The target was the bacterial large ribosomal subunit protein bL27.

Target sequence: MSHTKAGGSTRNGRDSAGKRLGVKSYGGEVIRTGGIIVRQRGSRIEAGEGVAMGVDQTLYAMRDGVVAFTTRQVQKFTGTKVRRTFAMVVDPK

Starting minibinder sequence: SIKEEFKKAFDEIIKKYGEKDLEIVVMVIAALRELEAGDEERYNRVKNKSPKVKKILEKLEKKFSKKELKEMVDVFAELFNEYRDEKKKNQ

Structure prediction before any mutation:
């Protein structure tokens, strides 16, 4: 009668402290101008189109729309390509 | 009307900051959204991140009640969207 699996280490469906402190908007969510998209300490996520970065690297919506995250390669001065993630605000579908 | 007073205040802000300091205008709107959400601690954190943002918000606080500041945010956001769209056409 044993149905127990070894993968039951997480009992809560959420990490309430982490979600409330970090992420304000996920990809696909509607946002308005001035809404916070990402709170971060560094610029791990960069400001893409429709997004502004504040002095504390918080990303703010610069337009109404839908939050999207995209990753693309950008070329460094040395010619090396790195992958960078951008937060964007785009038109709703 | 109160909406005309909001527009006048926005026009003064955008005249001063709209050409080179658009992020300051966005941060003002972001602070007002925190206040609208009832998070006065976060409002003050955004307000105090920049002397320019603080100066703007202090002027608004002198002219408008807290209730009016909460109502102002959507008007400012719409006017900002219009300004941004007009700026793109002229570039």
């Amino acid at each position: 009668m044993s149905h127990t699996k070894a993968g039951g280490s997480t009992r809560n469906g959420r990490d309430s402290a982490g979600k409330r402190l970090g992420v304000k908007s996920y990809g696909g969510e509607v946002i308005r101008t001035g809404g916070i998209i990402v709170r971060q300490r560094g610029s791990r996520i960069e400001a893409g189109e429709g997004v502004a970065m504040g002095v504390d690297q918080t990303l703010y919506a610069m337009r109404d729309g839908v939050v999207a995250f995209t990753t693309r390669q950008v070329q460094k001065f040395t010619g090396t390509k790195v992958r960078r993630t951008f937060a964007m605000v785009v038109d709703p579908k | 009307s109160i909406k005309e007073e909001f527009k006048k205040a926005f026009d003064e802000i955008i005249k001063k900051y709209g050409e080179k300091d658009l992020e300051i205008v966005v941060m003002v709107i972001a602070a007002l959204r925190e206040l609208e959400a009832g998070d006065e601690e976060r409002y003050n954190r955004v307000k105090n991140k920049s002397p320019k943002v603080k100066k703007i918000l202090e002027k608004l606080e002198k002219k408008f009640s807290k209730k009016e500041l909460k109502e102002m945010v959507d008007v400012f956001a719409e006017l900002f969207n219009e300004y941004r769209d007009e700026k793109k056409k002229n570039q």

All structures and effects on binding described here were predicted from computer-generated complexes, and none was measured.

The first candidate carried p.Val26Leu and p.Glu34Phe in the binder's second helix. Val26 had rested against target Tyr60 and Met62, while Glu34 only grazed target Ile36. Predicted affinity fell relative to the starting design. No reliable binding pose emerged; leucine may have been too large for the site, but either mutation could have been responsible.

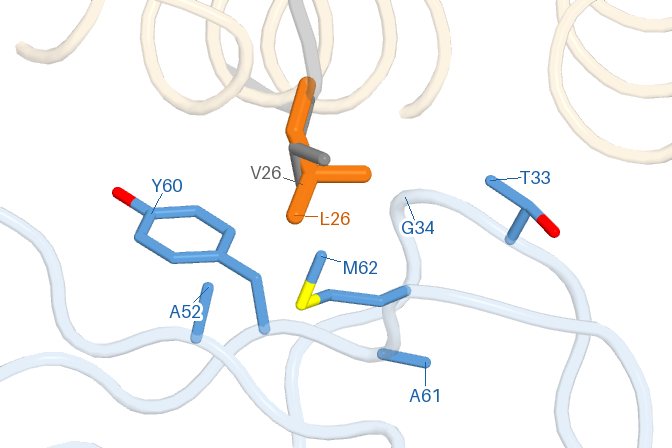
The p.Val26Leu site near target Tyr60 and Met62, with the old side chain in gray, the new one in orange and target residues in blue. The close-ups each come from a single predicted structure, whose polar contacts are dashed; the text goes by what most predictions agree on, which may be fewer bonds.

The next candidate combined p.Glu36Met with p.Phe80Leu. Binder Glu36 had formed a salt bridge with target Arg32, and Phe80, in the binder's fifth helix, had lain against target Thr33 and Met62. The pair was predicted to be deleterious. The binder could not be placed with confidence, perhaps because it had lost a complementary charge, a broad aromatic surface, or both.

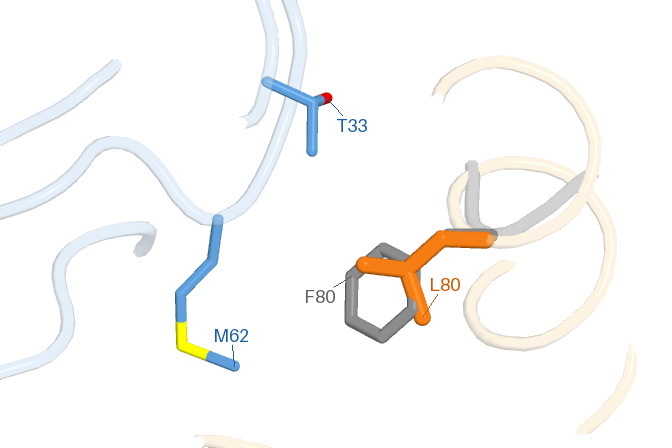
Binder p.Phe80Leu beside target Thr33 and Met62.

Again from the starting design, p.Val26Ile altered the valine touching target Tyr60 and Met62, and p.Ala77Gly removed a methyl group that met target Thr33. The modelled interface deteriorated, and the new contacts were uncertain. Glycine tends to loosen helices and isoleucine adds bulk, so both were plausible causes.

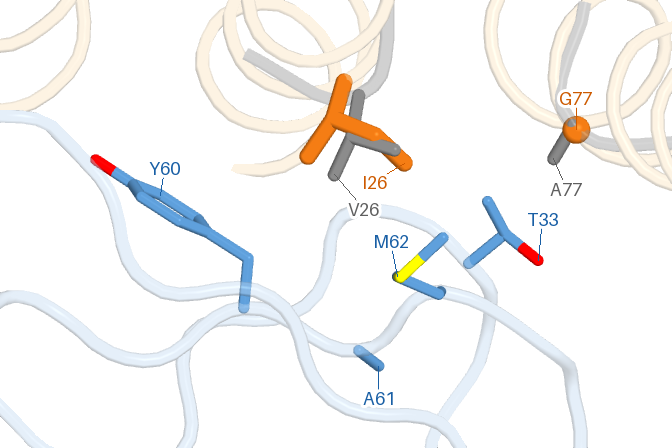
Binder p.Val26Ile and p.Ala77Gly with target Thr33, Tyr60 and Met62.

The p.Ala77Gly mutation, at the contact with target Thr33, was then paired with p.Arg84Glu. Binder Arg84 had hydrogen-bonded to the backbone of target Met62 and leaned on the similarly charged target Arg63. Predicted affinity fell, with no dependable pose. Glutamate might have been expected to suit the neighbouring positive charge, but the lost hydrogen bond or the flexible glycine may have outweighed any gain.

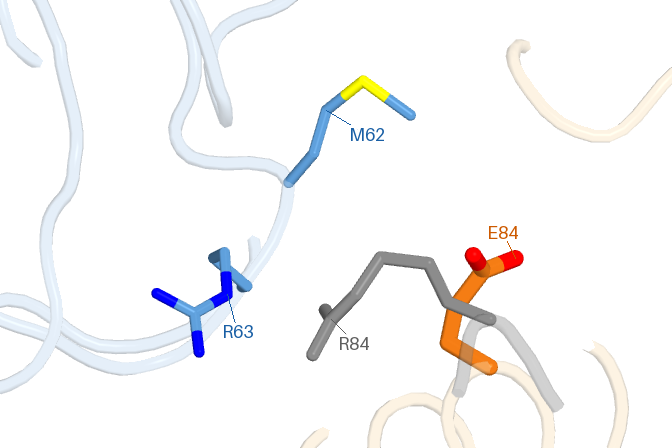
Binder p.Arg84Glu next to target Met62 and Arg63.

Another candidate introduced two acids, p.Arg33Glu and p.Phe80Glu. Binder Arg33 had packed against target Arg32 and Gly34, despite sharing the former's charge, and hydrogen-bonded to the backbone of target Thr33. Binder Phe80 had covered target Thr33 and Met62. The modelled interface deteriorated sharply and had no well-defined arrangement. Glutamate cannot donate arginine's hydrogen bond and is costly to bury against methionine, so both mutations may have contributed.

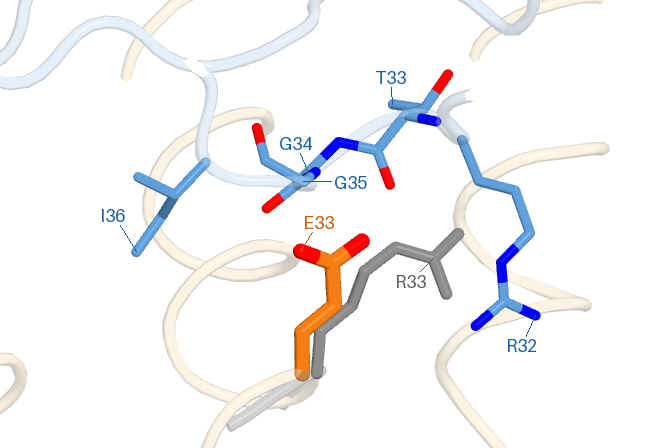
Binder p.Arg33Glu, overlaid on the earlier pose, with target Arg32, Thr33 and Gly34.

On its own, p.Arg33Gln put a neutral amide in place of the arginine lying along target Arg32, Thr33 and Gly34. It was predicted to be strongly deleterious. Although no trustworthy pose was available, this isolated change suggested that arginine's reach, packing and backbone hydrogen bond were worth more than relief from charge repulsion.

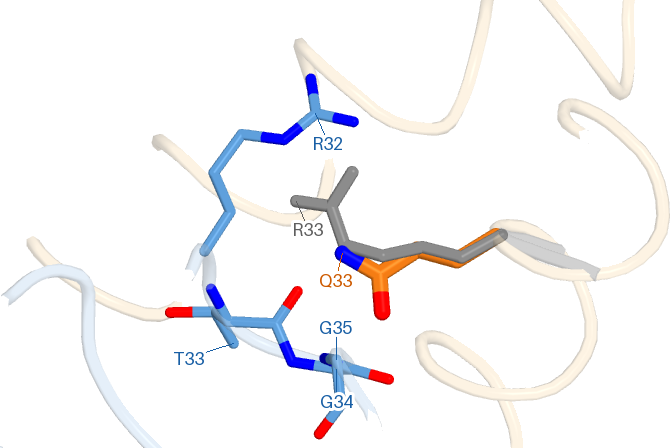
Binder p.Arg33Gln, superimposed on the earlier pose, near target Arg32, Thr33 and Gly34.

Next came p.Ala30Leu with p.Asp74Glu. Binder Ala30 had sat against target Gly34 and Tyr60, and binder Asp74 had made a salt bridge with target Arg32. Predicted affinity fell, and the binder's placement was unresolved. Since the acid kept its charge, crowding by leucine seemed the likelier explanation.

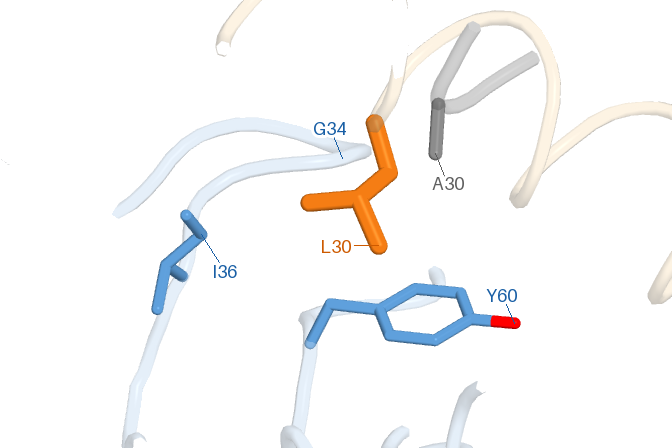
Binder p.Ala30Leu among target Gly34, Ile36 and Tyr60.

The combination of p.Ala30Ile and p.Arg33Met changed both the alanine facing target Gly34 and Tyr60 and the arginine bonded to the backbone of target Thr33. A steep fall in predicted affinity followed, without a credible pose. Methionine is long but has no side-chain hydrogen-bond donor, and branched isoleucine may have added a clash.

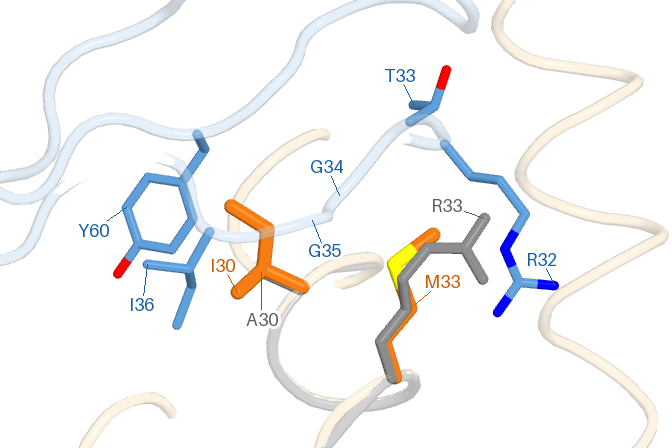
Binder p.Ala30Ile and p.Arg33Met, laid over the earlier pose, with target Arg32, Thr33, Gly34 and Tyr60.

Still on the starting design, p.Met27Val shortened a side chain resting on target Tyr60, while p.Val46Ile enlarged one in the third helix that only brushed the same ring. The modelled interface improved, and this candidate became the running best. Val27 kept the packing and Ile46 remained a marginal contact, while binder Lys49 lost its salt bridge with target Asp56. A better fit around the tyrosine was possible, but the contacts did not explain the gain or assign it to either mutation.

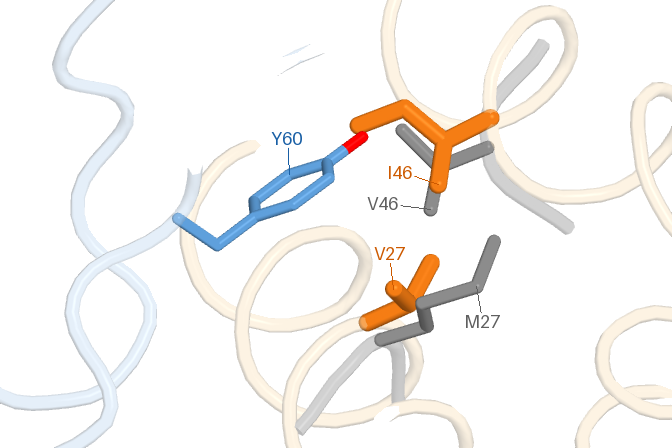
Binder p.Met27Val and p.Val46Ile around target Tyr60.

With those mutations carried forward, p.Ala77Tyr and p.Asn81Phe placed two aromatic rings on the fifth helix. Ala77 now made only slight contact with target Thr33, whereas Asn81 hydrogen-bonded to target Thr33 and Asp64. The pair was predicted to be highly deleterious, and no convincing complex formed. Phenylalanine cannot make those hydrogen bonds, and there may have been too little room for either ring.

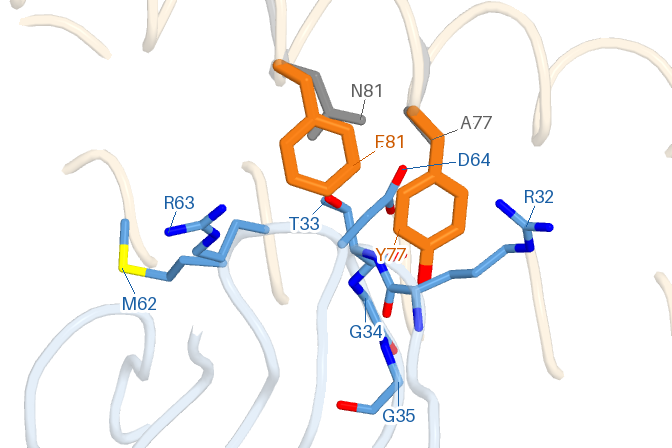
Binder p.Ala77Tyr and p.Asn81Phe, overlaid on the earlier pose, near target Thr33, Met62 and Asp64.

The single mutation p.Val27Trp revisited the valine packed against target Tyr60. Predicted affinity fell. Tryptophan reached target Ala52 and Gly54 as well as Tyr60, and the binder shifted. Binder Glu23 and Val26 gained contacts with target Met62 and Thr33, respectively, and binder Glu34 hydrogen-bonded to target Tyr60. However, binder Ala30, Lys49 and Phe80 parted from target Gly34, Asp56 and Met62, respectively. The large ring apparently gained its contacts at the expense of a better overall seating.

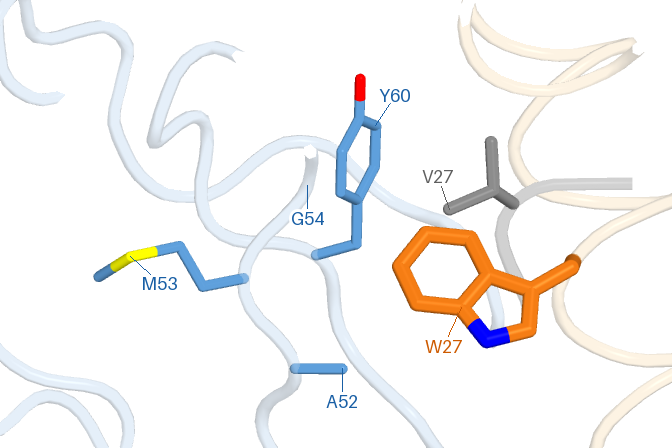
Binder p.Val27Trp with target Ala52, Gly54 and Tyr60.

The following candidate joined p.Lys3Glu to p.Arg84Met. Lys3, in the first helix, had no persistent contact with the target, and Arg84 hydrogen-bonded to the backbone of target Met62. Together they were predicted to be beneficial, and both entered the running best. Glu3 likewise found no steady partner, Met84 only skimmed target Met62, and binder Val26 gained a contact with target Ala52. Reducing positive charge against an arginine-rich target may have helped, though neither mutation was tested alone. The earlier p.Arg84Glu had also reduced it, but its accompanying glycine could have masked a benefit.

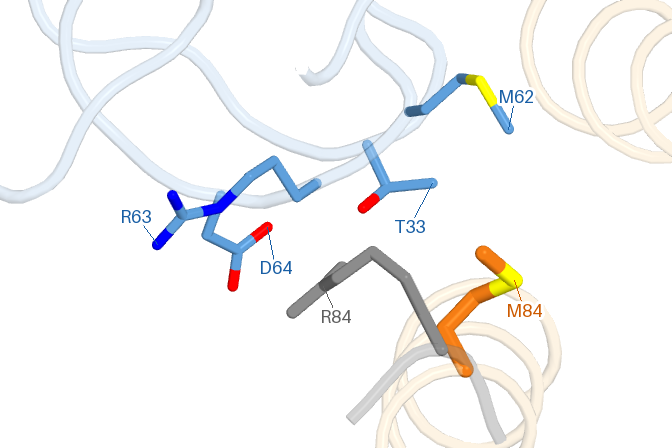
Binder p.Arg84Met beside target Met62, Arg63 and Asp64.

On this background, p.Ala30Ser added a hydroxyl facing target Gly34 and Tyr60, and p.Asp74Glu lengthened the acid paired with target Arg32. The combination was predicted to be roughly neutral and was not kept. Ser30 preserved the packing and hydrogen-bonded to the backbone of target Gly34, Glu74 retained the salt bridge, and binder Val26 lost touch with target Ala52. The new bond may only have repaid the cost of burying a hydroxyl. Tolerance of Glu74 here also pointed towards leucine as the problem in the p.Ala30Leu candidate.

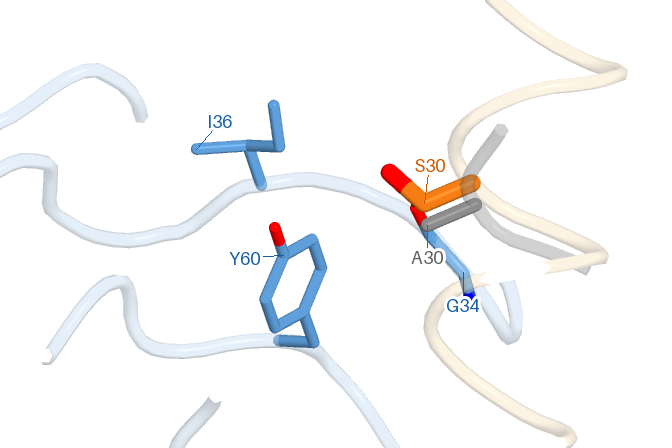
Binder p.Ala30Ser near target Gly34, Ile36 and Tyr60.

In the third helix, p.Arg42Glu reversed the charge of an arginine that had lain against target Arg39. Predicted affinity rose, and the mutation joined the running best. Glu42 formed a salt bridge with that target arginine, while binder Arg45 gained packing against it and a salt bridge with target Asp56. Turning repulsion into attraction probably accounted for the gain and may have helped the neighbouring side chain settle.

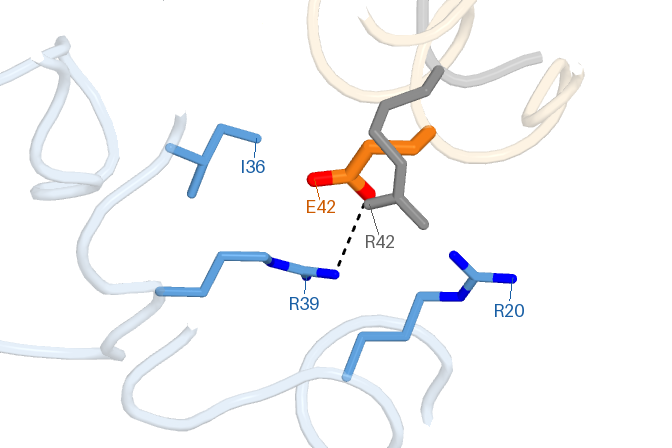
Binder p.Arg42Glu with target Arg20, Ile36 and Arg39.

With p.Val26Met, a longer, flexible side chain replaced the valine against target Tyr60 and Met62. The modelled interface deteriorated markedly. Methionine kept both partners and added target Thr33 and Ala61, but binder Ile29, Arg45 and Lys49 lost their packing against target Thr33, Arg39 and Asp56, respectively. Extra bulk here seemed to disturb the fit elsewhere, consistent with the earlier leucine and isoleucine candidates at this position.

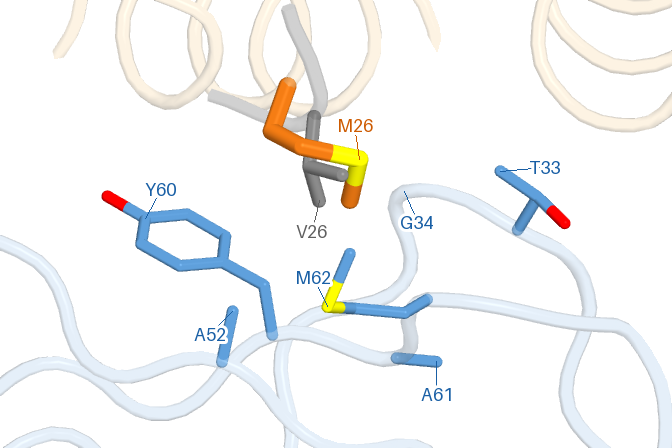
Binder p.Val26Met among target Thr33, Tyr60, Ala61 and Met62.

A further candidate combined p.Arg33Pro and p.Glu78Lys. Arg33 still lay against target Arg32 and Gly34 and bonded to the backbone of target Thr33, while Glu78 had no stable partner on the target. Predicted affinity fell steeply, leaving the pose undetermined. Proline removes the arginine side chain and tends to break helices, making it the likelier cause, although the added lysine could have contributed.

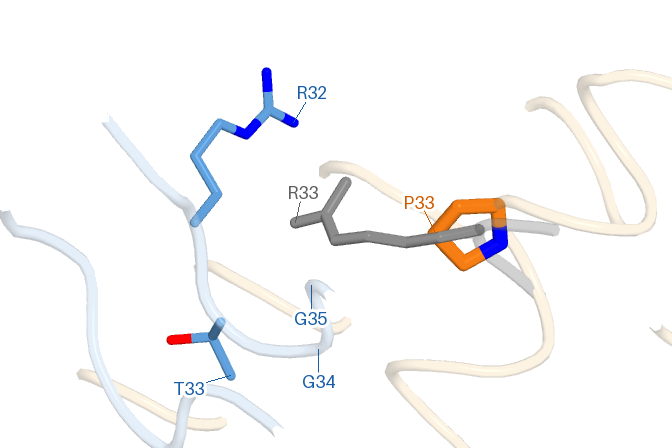
Binder p.Arg33Pro, superimposed on the earlier pose, with target Arg32, Thr33 and Gly34.

The best design overall carried p.Lys3Glu, p.Met27Val, p.Arg42Glu, p.Val46Ile and p.Arg84Met. Its predicted affinity was far above that of the starting design, and its interface was modelled with confidence.

Final sequence: SIEEEFKKAFDEIIKKYGEKDLEIVVVVIAALRELEAGDEEEYNRIKNKSPKVKKILEKLEKKFSKKELKEMVDVFAELFNEYMDEKKKNQ

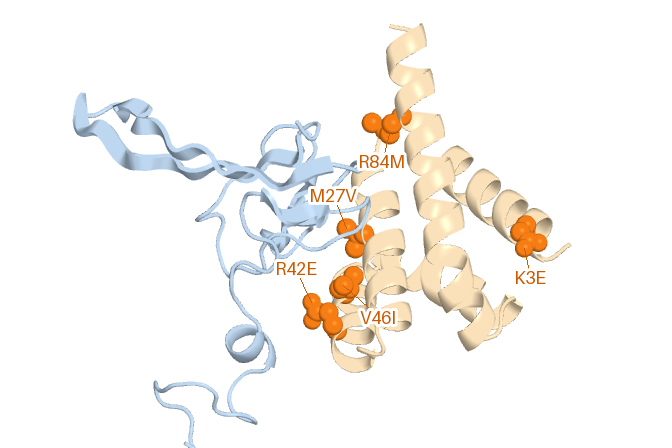
The whole final complex, with the target in pale blue, the binder in pale orange and side chains that differ from the start as orange spheres.

Overall, the predictions favored compact side chains against the target patch formed by Thr33, Gly34, Tyr60 and Met62. Binder Val26, Val27, Ile29 and Ala30 supplied that surface, with serine tolerated at position 30 and Phe80 adding an aromatic contact from the fifth helix. They also favored keeping binder Arg33, which bonded to the backbone of target Thr33, as every candidate lacking it fared much worse. Binder Asn81, bonded to target Thr33 and Asp64, appeared worth keeping too, though it and Phe80 were changed only alongside other positions.

Around this core, the predictions favored acids facing the target's arginines. The clearest case was binder Glu42 opposite target Arg39. The final model also paired binder Asp74 with target Arg32, binder Asp39 and Glu41 with target Arg20, and, with the charges reversed, binder Arg45 with target Asp56. The predictions disfavored extra bulk at binder position 26 and tryptophan at 27 and, on the weaker evidence of paired mutations, large residues at 30, glycine at 77 and aromatic rings at 77 and 81. Additional contacts from one enlarged side chain brought no predicted benefit when established packing was lost elsewhere.